User: The target is the ascorbate-specific PTS system EIIA component from Clostridium: MNFIRDLLNENNIILKAKAFNKEEAVRLAAEPLLKDGSITEEYVKDILEKINDLGPYMAIMPGVVIAHSRPGDYVLKDCISMLTLENPVEFGHEDNDPIEIIFVIGAKENTGHLDALQDLARVLINEDSVNKIKNAQNKEEIMELFM

The starting minibinder is: EEEEEEDLSEEDKEIIEKVIEIIKIMAKMAKEIEKSGNLKLAKILLKIVKKLFEKYGDLSNKVYNAFIILFDEVLKLIIKLARIEKRKKQ

Folding the sequences together gives this model.
């Protein structure tokens, strides 16, 4: 299973969102997954608690956060969302702030969780891919990139 | 969390401490790999971390958090080194 290709679609892509802080940004990115029942509000709270308690370790490269938390009962279906920010937001990461792109990943099992992170990392290695995400004007551009 | 840790037997607390020490050793290995720029070794480290995480990640919240931080740090390293390598091919 390719986590991104199989699960990312028009309904869980948000482009050029406005957020004033990291909490709002994460909540906006998670909204499609809350709406379709893939995750619970508790999953979102758990993500934000980890950022506050452990720091923004999920800021995986300059400008990009992969927001995720422990697999379990707060995730009802394997899921992903992607959000781009119109204005960059600080998550508190010394090297990778400010953030422009947020993925939210939910997985029911830890193996799937780690596989999803690796699948995203493979895409993020390509500088052209990251630039295309940052500059995307429509969801079709994003879907073509991951499909 | 401290509440979860206080419910554990002394044997379980000892195992958790040893696993945390192993995670710290692997974090130190990641820093050495970064200095050398060895992408192949970074990918090998990620595979090792993943297998240990899958086996031991559920021992406690403390262990899980240590593993996910390490996993993400090694992913960060791989992304960094791989992007540098691609730039050199151009």
């Amino acid at each position: 299973m390719n986590f991104i290709r199989d699960l990312l679609n028009e309904n869980n892509i948000i482009l050029k969102a406005k957020a004033f802080n990291k909490e709002e940004a994460v909540r906006l990115a998670a909204e499609p997954l809350l709406k379709d029942g893939s995750i619970t509000e508790e999953y979102v709270k758990d993500i934000l608690e980890k950022i506050n308690d452990l720091g923004p370790y999920m800021a995986i490269m300059p400008g990009v956060v992969i927001a995720h938390s422990r697999p379990g009962d707060y995730v009802l279906k394997d899921c992903i969302s992607m959000l781009t920010l119109e204005n960059p937001v600080e998550f508190g990461h010394e090297d990778n702030d400010p953030i422009e792109i947020i993925f939210v990943i939910g997985a029911k099992e830890n193996t799937g969780h780690l596989d999803a992170l690796q699948d995203l990392a493979r895409v993020l290695i390509n500088e052209d891919s990251v630039n295309k995400i940052k500059n995307a004007q429509n969801k079709e551009e994003i879907m073509e990139l991951f499909m | 969390e401290e509440e979860e840790e206080e419910d554990l037997s002394e044997e379980d607390k000892e195992i958790i401490e040893k696993v945390i020490e192993i995670i710290k050793i692997m974090a130190k290995m990641a820093k050495e790999i970064e200095k050398s720029g060895n992408l192949k070794l970074a990918k090998i480290l990620l595979k090792i971390v993943k297998k240990l995480f899958e086996k031991y990640g559920d021992l406690s919240n403390k262990v899980y958090n240590a593993f996910i931080i390490l996993f993400d740090e090694v992913l960060k390293l791989i992304i960094k080194l791989a992007r540098i390598e691609k730039r050199k091919k151009q």

Where do they meet?

Model: The binder's second and third helices cover a site that includes hydrophobic target residues Y57, I60, M61, L114, L117 and I125, and polar H68, R70, H113 and E127. All structures and binding outcomes here are predictions, with no measurements behind them.

User: Binder I79 packs against target I60, M61 and A121, while binder R83 contacts target L124 and I125 and salt-bridges E127. Is I79P+R83M expected to enhance or reduce affinity?

Model: Expected to reduce it greatly. No reliable pose emerges. Proline probably disrupts the third helix, though the two replacements cannot be separated.

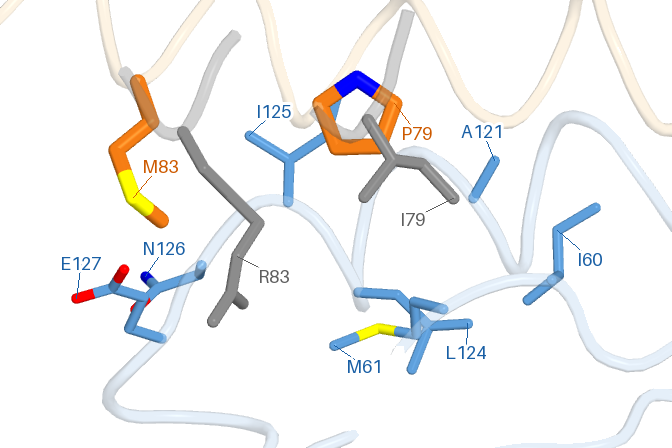
I79P+R83M, overlaid on the earlier pose near target I60, M61 and E127, with old side chains gray, new ones orange and target residues blue. In every panel, a dashed line is a polar contact in that particular model; the text goes by what most predictions agree on, which may be fewer bonds.

User: Binder R87 also salt-bridges target E127. How does R87A alter recognition?

Model: Predicted recognition worsens. Alanine makes no lasting contact, suggesting that the charge pair matters.

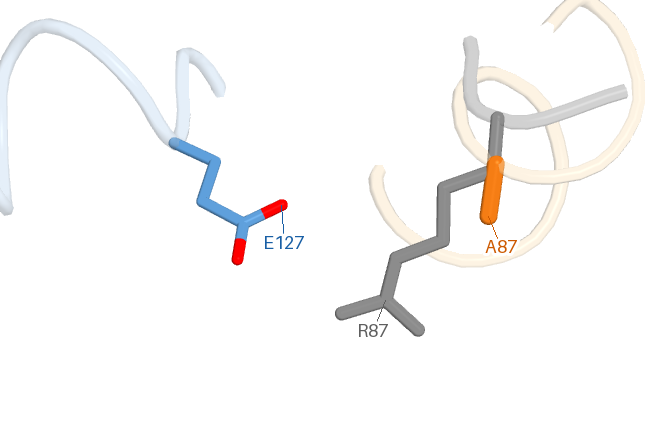
R87A beside target E127.

User: Binder E54 only grazes target N110, T111 and L114. Would E54D help or hurt?

Model: Hurt, by prediction. Aspartate still grazes target T111 and L114, and nearby contacts shift without clearly explaining the loss.

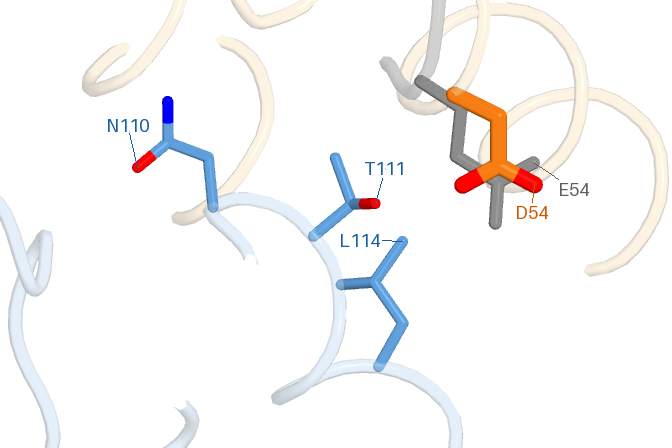
E54D near target N110, T111 and L114.

User: Take those same binder residues, E54 near target T111 and R83 against L124, I125 and E127. True or false: E54K+R83I would boost affinity.

Model: True, predicted affinity rises, and this becomes the running best. Binder K54 brushes target T111 and D115. Binder I83 packs on target I125 and E127, giving up the salt bridge and a hydrogen bond to L124's backbone. Lysine may suit the nearby acid, and isoleucine the hydrophobic I125, but neither earns credit alone.

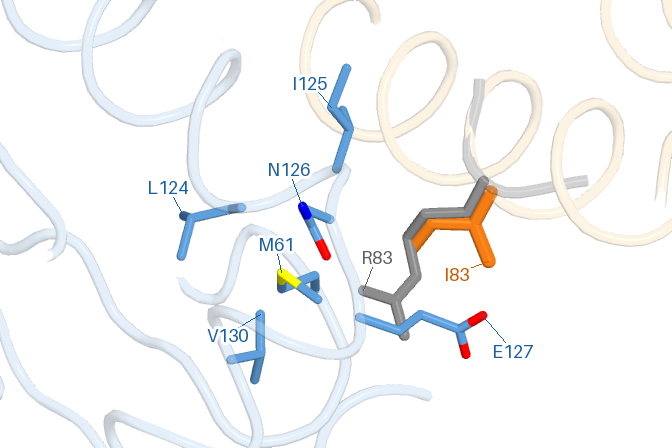
R83I near target L124, I125 and E127.

User: Binder K50 packs on target L114, salt-bridges D115 and hydrogen-bonds to Q118. Is K50R expected to enhance or reduce affinity?

Model: Expected to do neither, so lysine stays. Arginine keeps those three interactions, presumably because it is also long and positive.

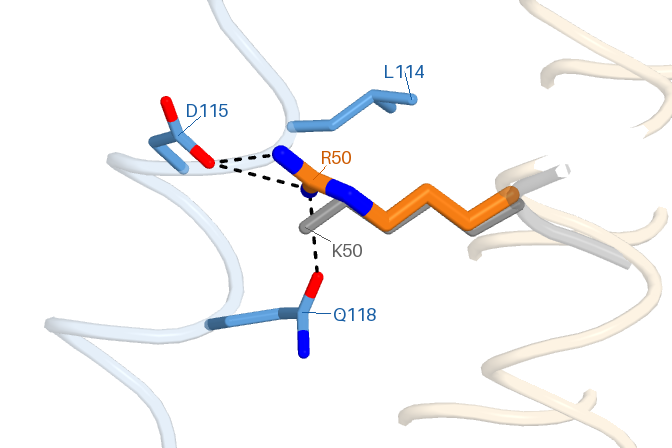
K50R beside target L114, D115 and Q118.

User: Binder I79 now touches target I60, M61, A121 and I125. How does I79L alter recognition?

Model: Modelled recognition worsens sharply. Leucine reaches the same partners, although binder I83 loses target I125. The contacts hardly explain so large a drop; exact side-chain shape may matter.

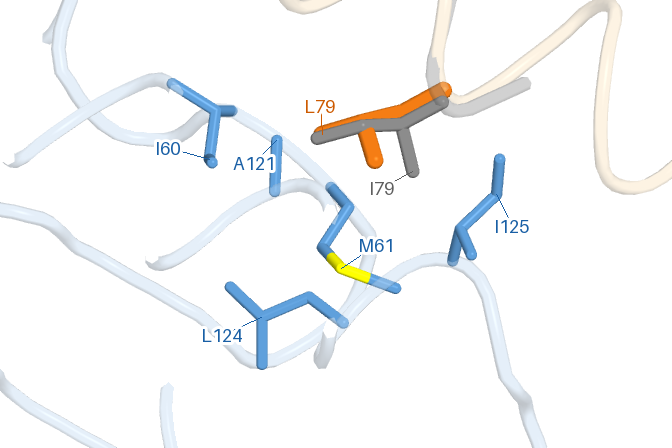
I79L among target I60, M61, A121 and I125.

User: Binder D72 packs on target Y57 and I60 and hydrogen-bonds to H68. Would D72V help or hurt?

Model: It is predicted to help, and joins the running best. Valine touches only target Y57, while binder Y64 gains a hydrogen bond to target H113. Burying a charge beside hydrophobic residues may have cost more than aspartate's bond repaid.

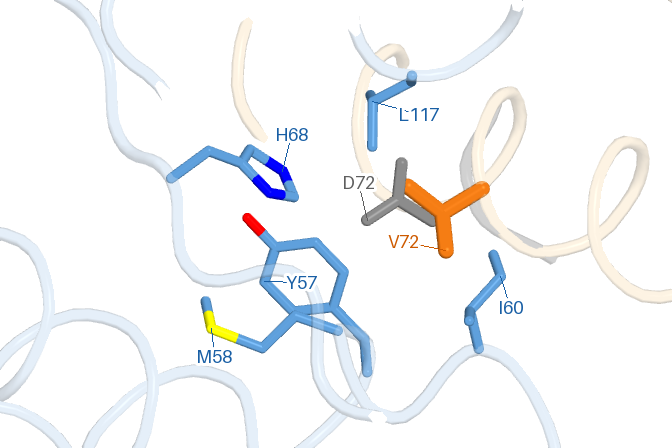
D72V near target Y57, I60 and H68.

User: Binder K50 pairs with target D115, and binder I79 sits against target I60, M61, A121 and I125. True or false: K50Y+I79V would boost affinity.

Model: False; computed affinity falls steeply. Tyrosine hydrogen-bonds to target D115 but loses the salt bridge and Q118, and valine retains only target I125. Either loss could be responsible.

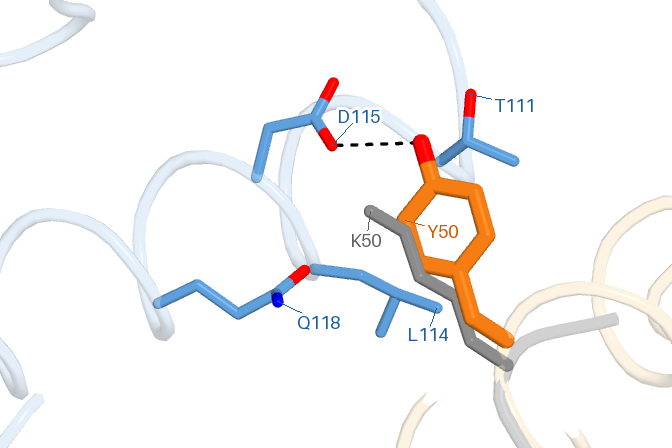
K50Y beside target L114, D115 and Q118.

User: Binder L75 nestles against target I60, L117 and A121. Is L75Y expected to enhance or reduce affinity?

Model: A large reduction is expected. The binder has no dependable placement, perhaps because the ring is too bulky for this hollow.

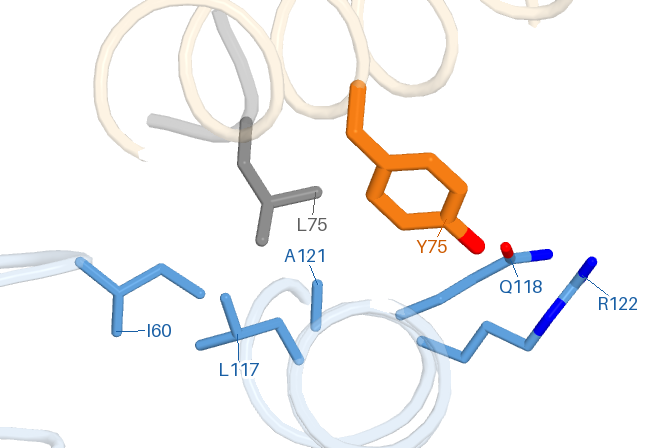
L75Y among target I60, L117 and A121.

User: Binder F53 rests on target T111 and L114, and binder I79 on the patch around target M61. How does F53D+I79V alter recognition?

Model: Predicted recognition becomes much worse. Aspartate keeps only target L114, a poor partner for a charge, and valine again keeps only target I125. Both designs containing I79V fare badly, but neither isolates it.

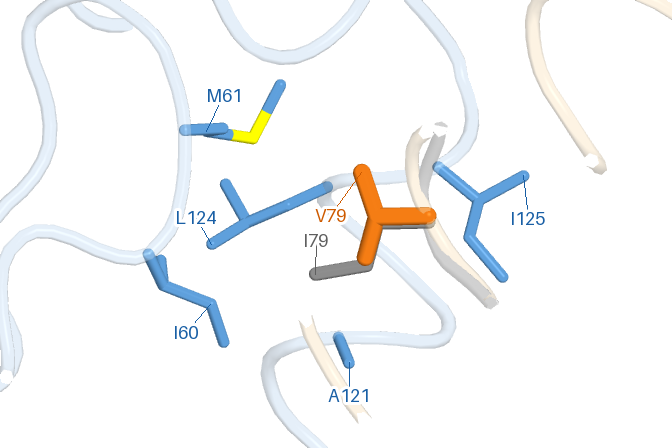
I79V near target I60, M61, A121 and I125.

User: Binder Y64 packs on target R70 and hydrogen-bonds to H113 and the backbone of N110. Would Y64V help or hurt?

Model: Hurt badly, the predictions say. Valine still touches target R70 but makes neither bond, and binder D58 loses its salt bridge to R70. Tyrosine's reach and hydroxyl probably hold this region together.

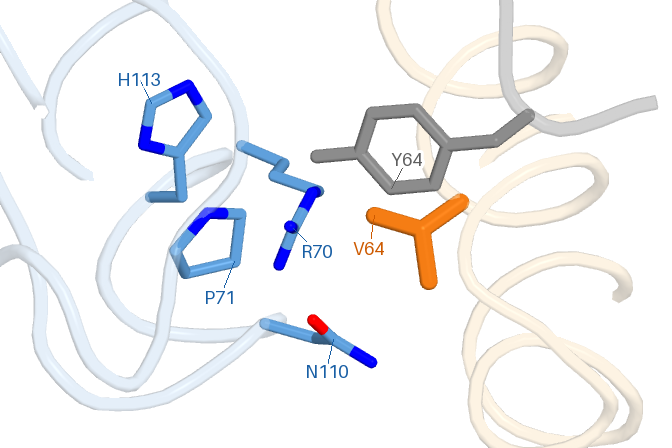
Y64V near target R70, N110 and H113.

User: Binder F71 covers target L114, L117 and Q118. True or false: F71L would boost affinity.

Model: False; modelled affinity drops a long way. Leucine misses target Q118, and the salt bridges from binder K50 and D58 disappear. The broad ring may set how the helices sit on the target.

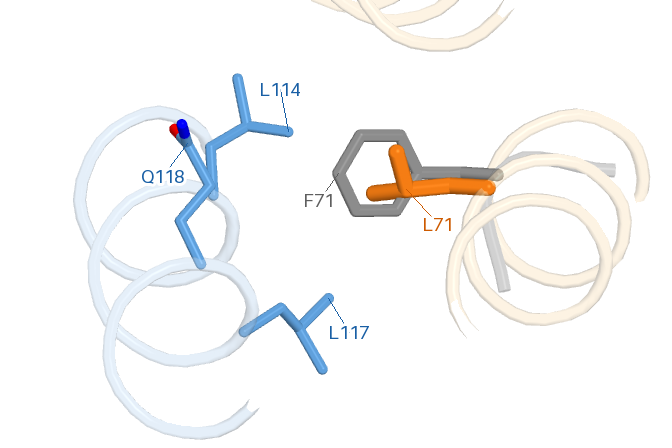
F71L against target L114, L117 and Q118.

User: With binder F71 on that patch and binder I83 on target I125 and E127, is F71E+I83N expected to enhance or reduce affinity?

Model: Expected to reduce it severely. No convincing complex is predicted. Both replacements put polar groups against hydrophobic surface, so either could contribute.

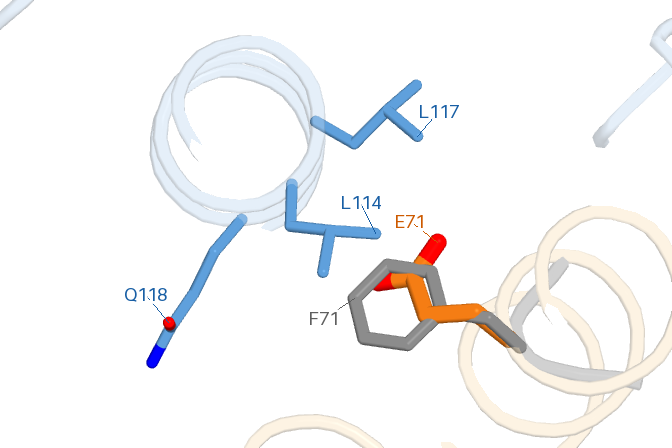
F71E beside target L114, L117 and Q118.

User: Back to binder Y64, which spans target R70, N110 and H113. How does Y64I alter recognition?

Model: Computed recognition deteriorates greatly. Like valine, isoleucine keeps only target R70, and binder D58 again loses its salt bridge. Hydrophobic bulk alone seems insufficient here.

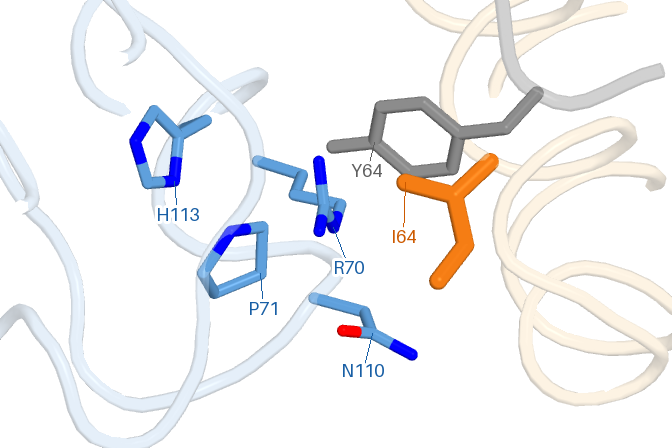
Y64I near target R70, N110 and H113.

User: Binder F53 touches target T111 and L114, and binder L75 touches target I60, L117 and A121. Would F53K+L75V help or hurt?

Model: It is predicted to hurt a great deal. Lysine retains only target L114 and valine only I60, which binder I79 no longer reaches. Thinner hydrophobic packing is the likely cause, with each replacement's share unknown.

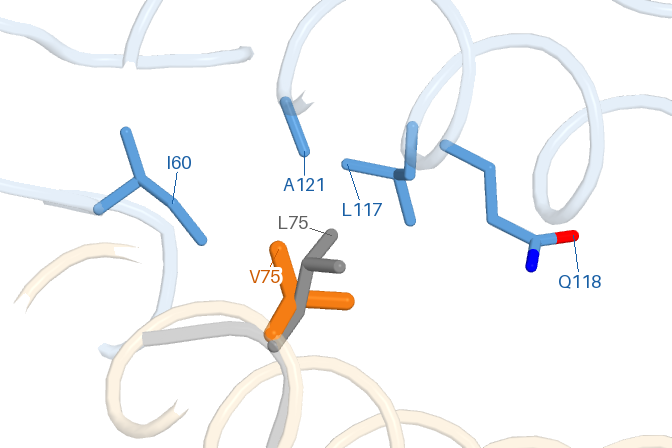
L75V near target I60, L117 and A121.

User: Binder N65 lies against target L54. True or false: N65R would boost affinity.

Model: False; predicted affinity plunges. Arginine still touches target L54, but binder I69 loses target Y57 and binder K54 loses target T111. Crowding or repulsion from target K50 is possible, though the contacts leave the cause unclear.

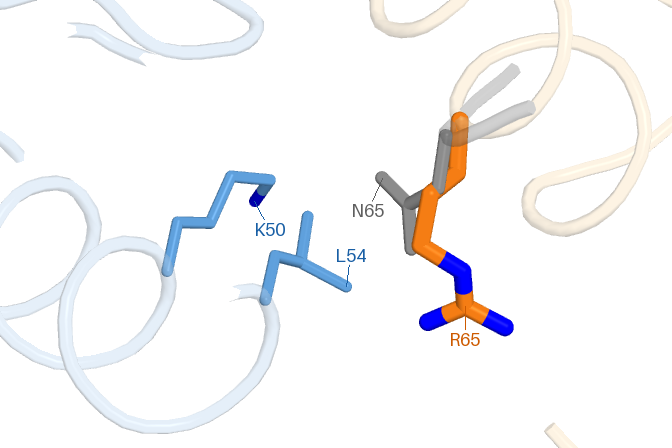
N65R near target K50 and L54.

User: Binder I68 packs on target Y57 and H68. Is I68D expected to enhance or reduce affinity?

Model: Expected to enhance it, making this the running best. Aspartate keeps that packing and hydrogen-bonds to target Y57, H68 and H113, while binder Y64 gives up its bond to H113. These three polar side chains probably satisfy a carboxylate, which isoleucine could only lean against them without.

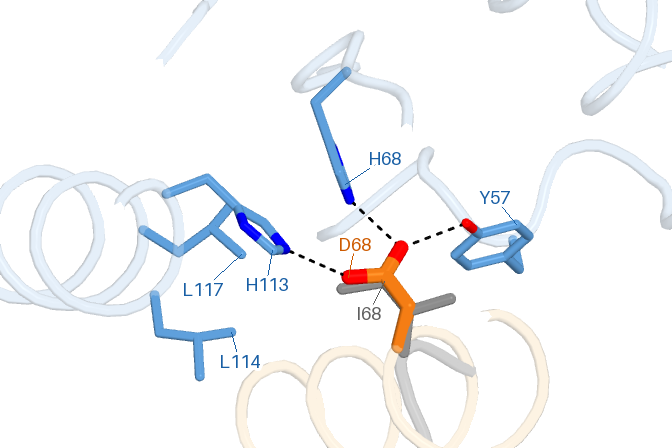
I68D among target Y57, H68 and H113.

User: Binder D68 makes those bonds, and binder D58 salt-bridges target R70 and hydrogen-bonds to N110. How does D58T+D68A alter recognition?

Model: Predicted recognition worsens. Threonine merely packs on target N110, and alanine scarcely reaches target Y57. Losing both sets of polar bonds plausibly explains it, though their contributions are not separated.

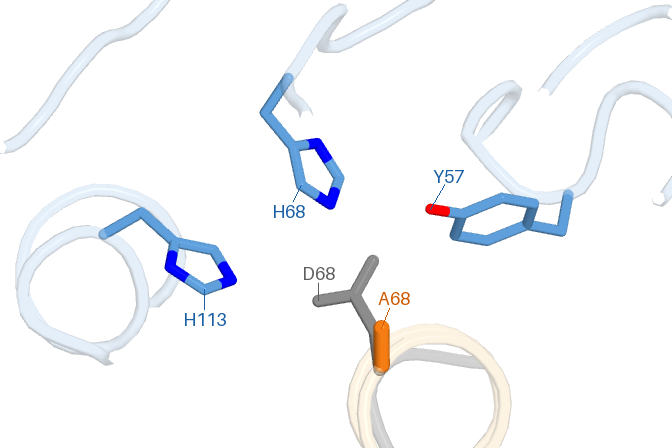
D68A near target Y57, H68 and H113.

User: Binder I79 still contacts target I60, M61, A121 and I125. Would I79Y help or hurt?

Model: Hurt, as modelled. Tyrosine trades target I60 and A121 for P62, and binder I83 and K86 lose target I125. The ring seems to fit this patch less well than isoleucine.

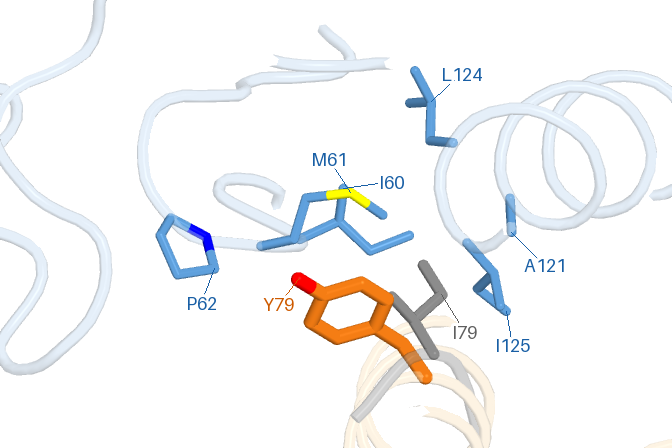
I79Y near target M61, P62 and I125.

User: Which design comes out best overall?

Model: The one carrying E54K+I68D+D72V+R83I, which has a confidently modelled interface and is predicted to bind far better than the start: EEEEEEDLSEEDKEIIEKVIEIIKIMAKMAKEIEKSGNLKLAKILLKIVKKLFKKYGDLSNKVYNAFDILFVEVLKLIIKLAIIEKRKKQ

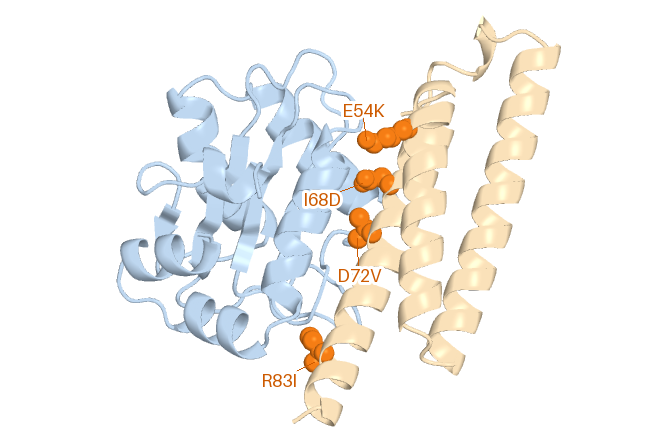
The final complex, with the target pale blue, the binder pale orange and side chains that differ from the start as orange spheres.

User: What does this target want from a binder?

Model: The predictions favor a closely fitted hydrophobic strip: binder F71 on target L114 and L117, binder L75 on target I60, L117 and A121, and binder I79 on target I60, M61 and I125. Binder V72 suits target Y57 better than aspartate does. Binder F53, K54 and I83 also belong to the best design, but were varied into or out of those residues only in pairs.

Around that strip, they favor polar groups with specific partners. Binder D68 meets target Y57, H68 and H113, and binder Y64 spans target R70 and N110. Lysine or arginine at binder position 50 pairs with target D115, binder R87 with target E127, and binder D58, on less direct evidence, with target R70.

They argue against proline in the third helix, arginine at binder position 65, aliphatic substitutes for binder Y64, and reshaping binder F71, L75 or I79, where even modest swaps can be costly. An acid is favored where hydrogen-bond donors surround it, and disfavored where its neighbours are mostly hydrophobic.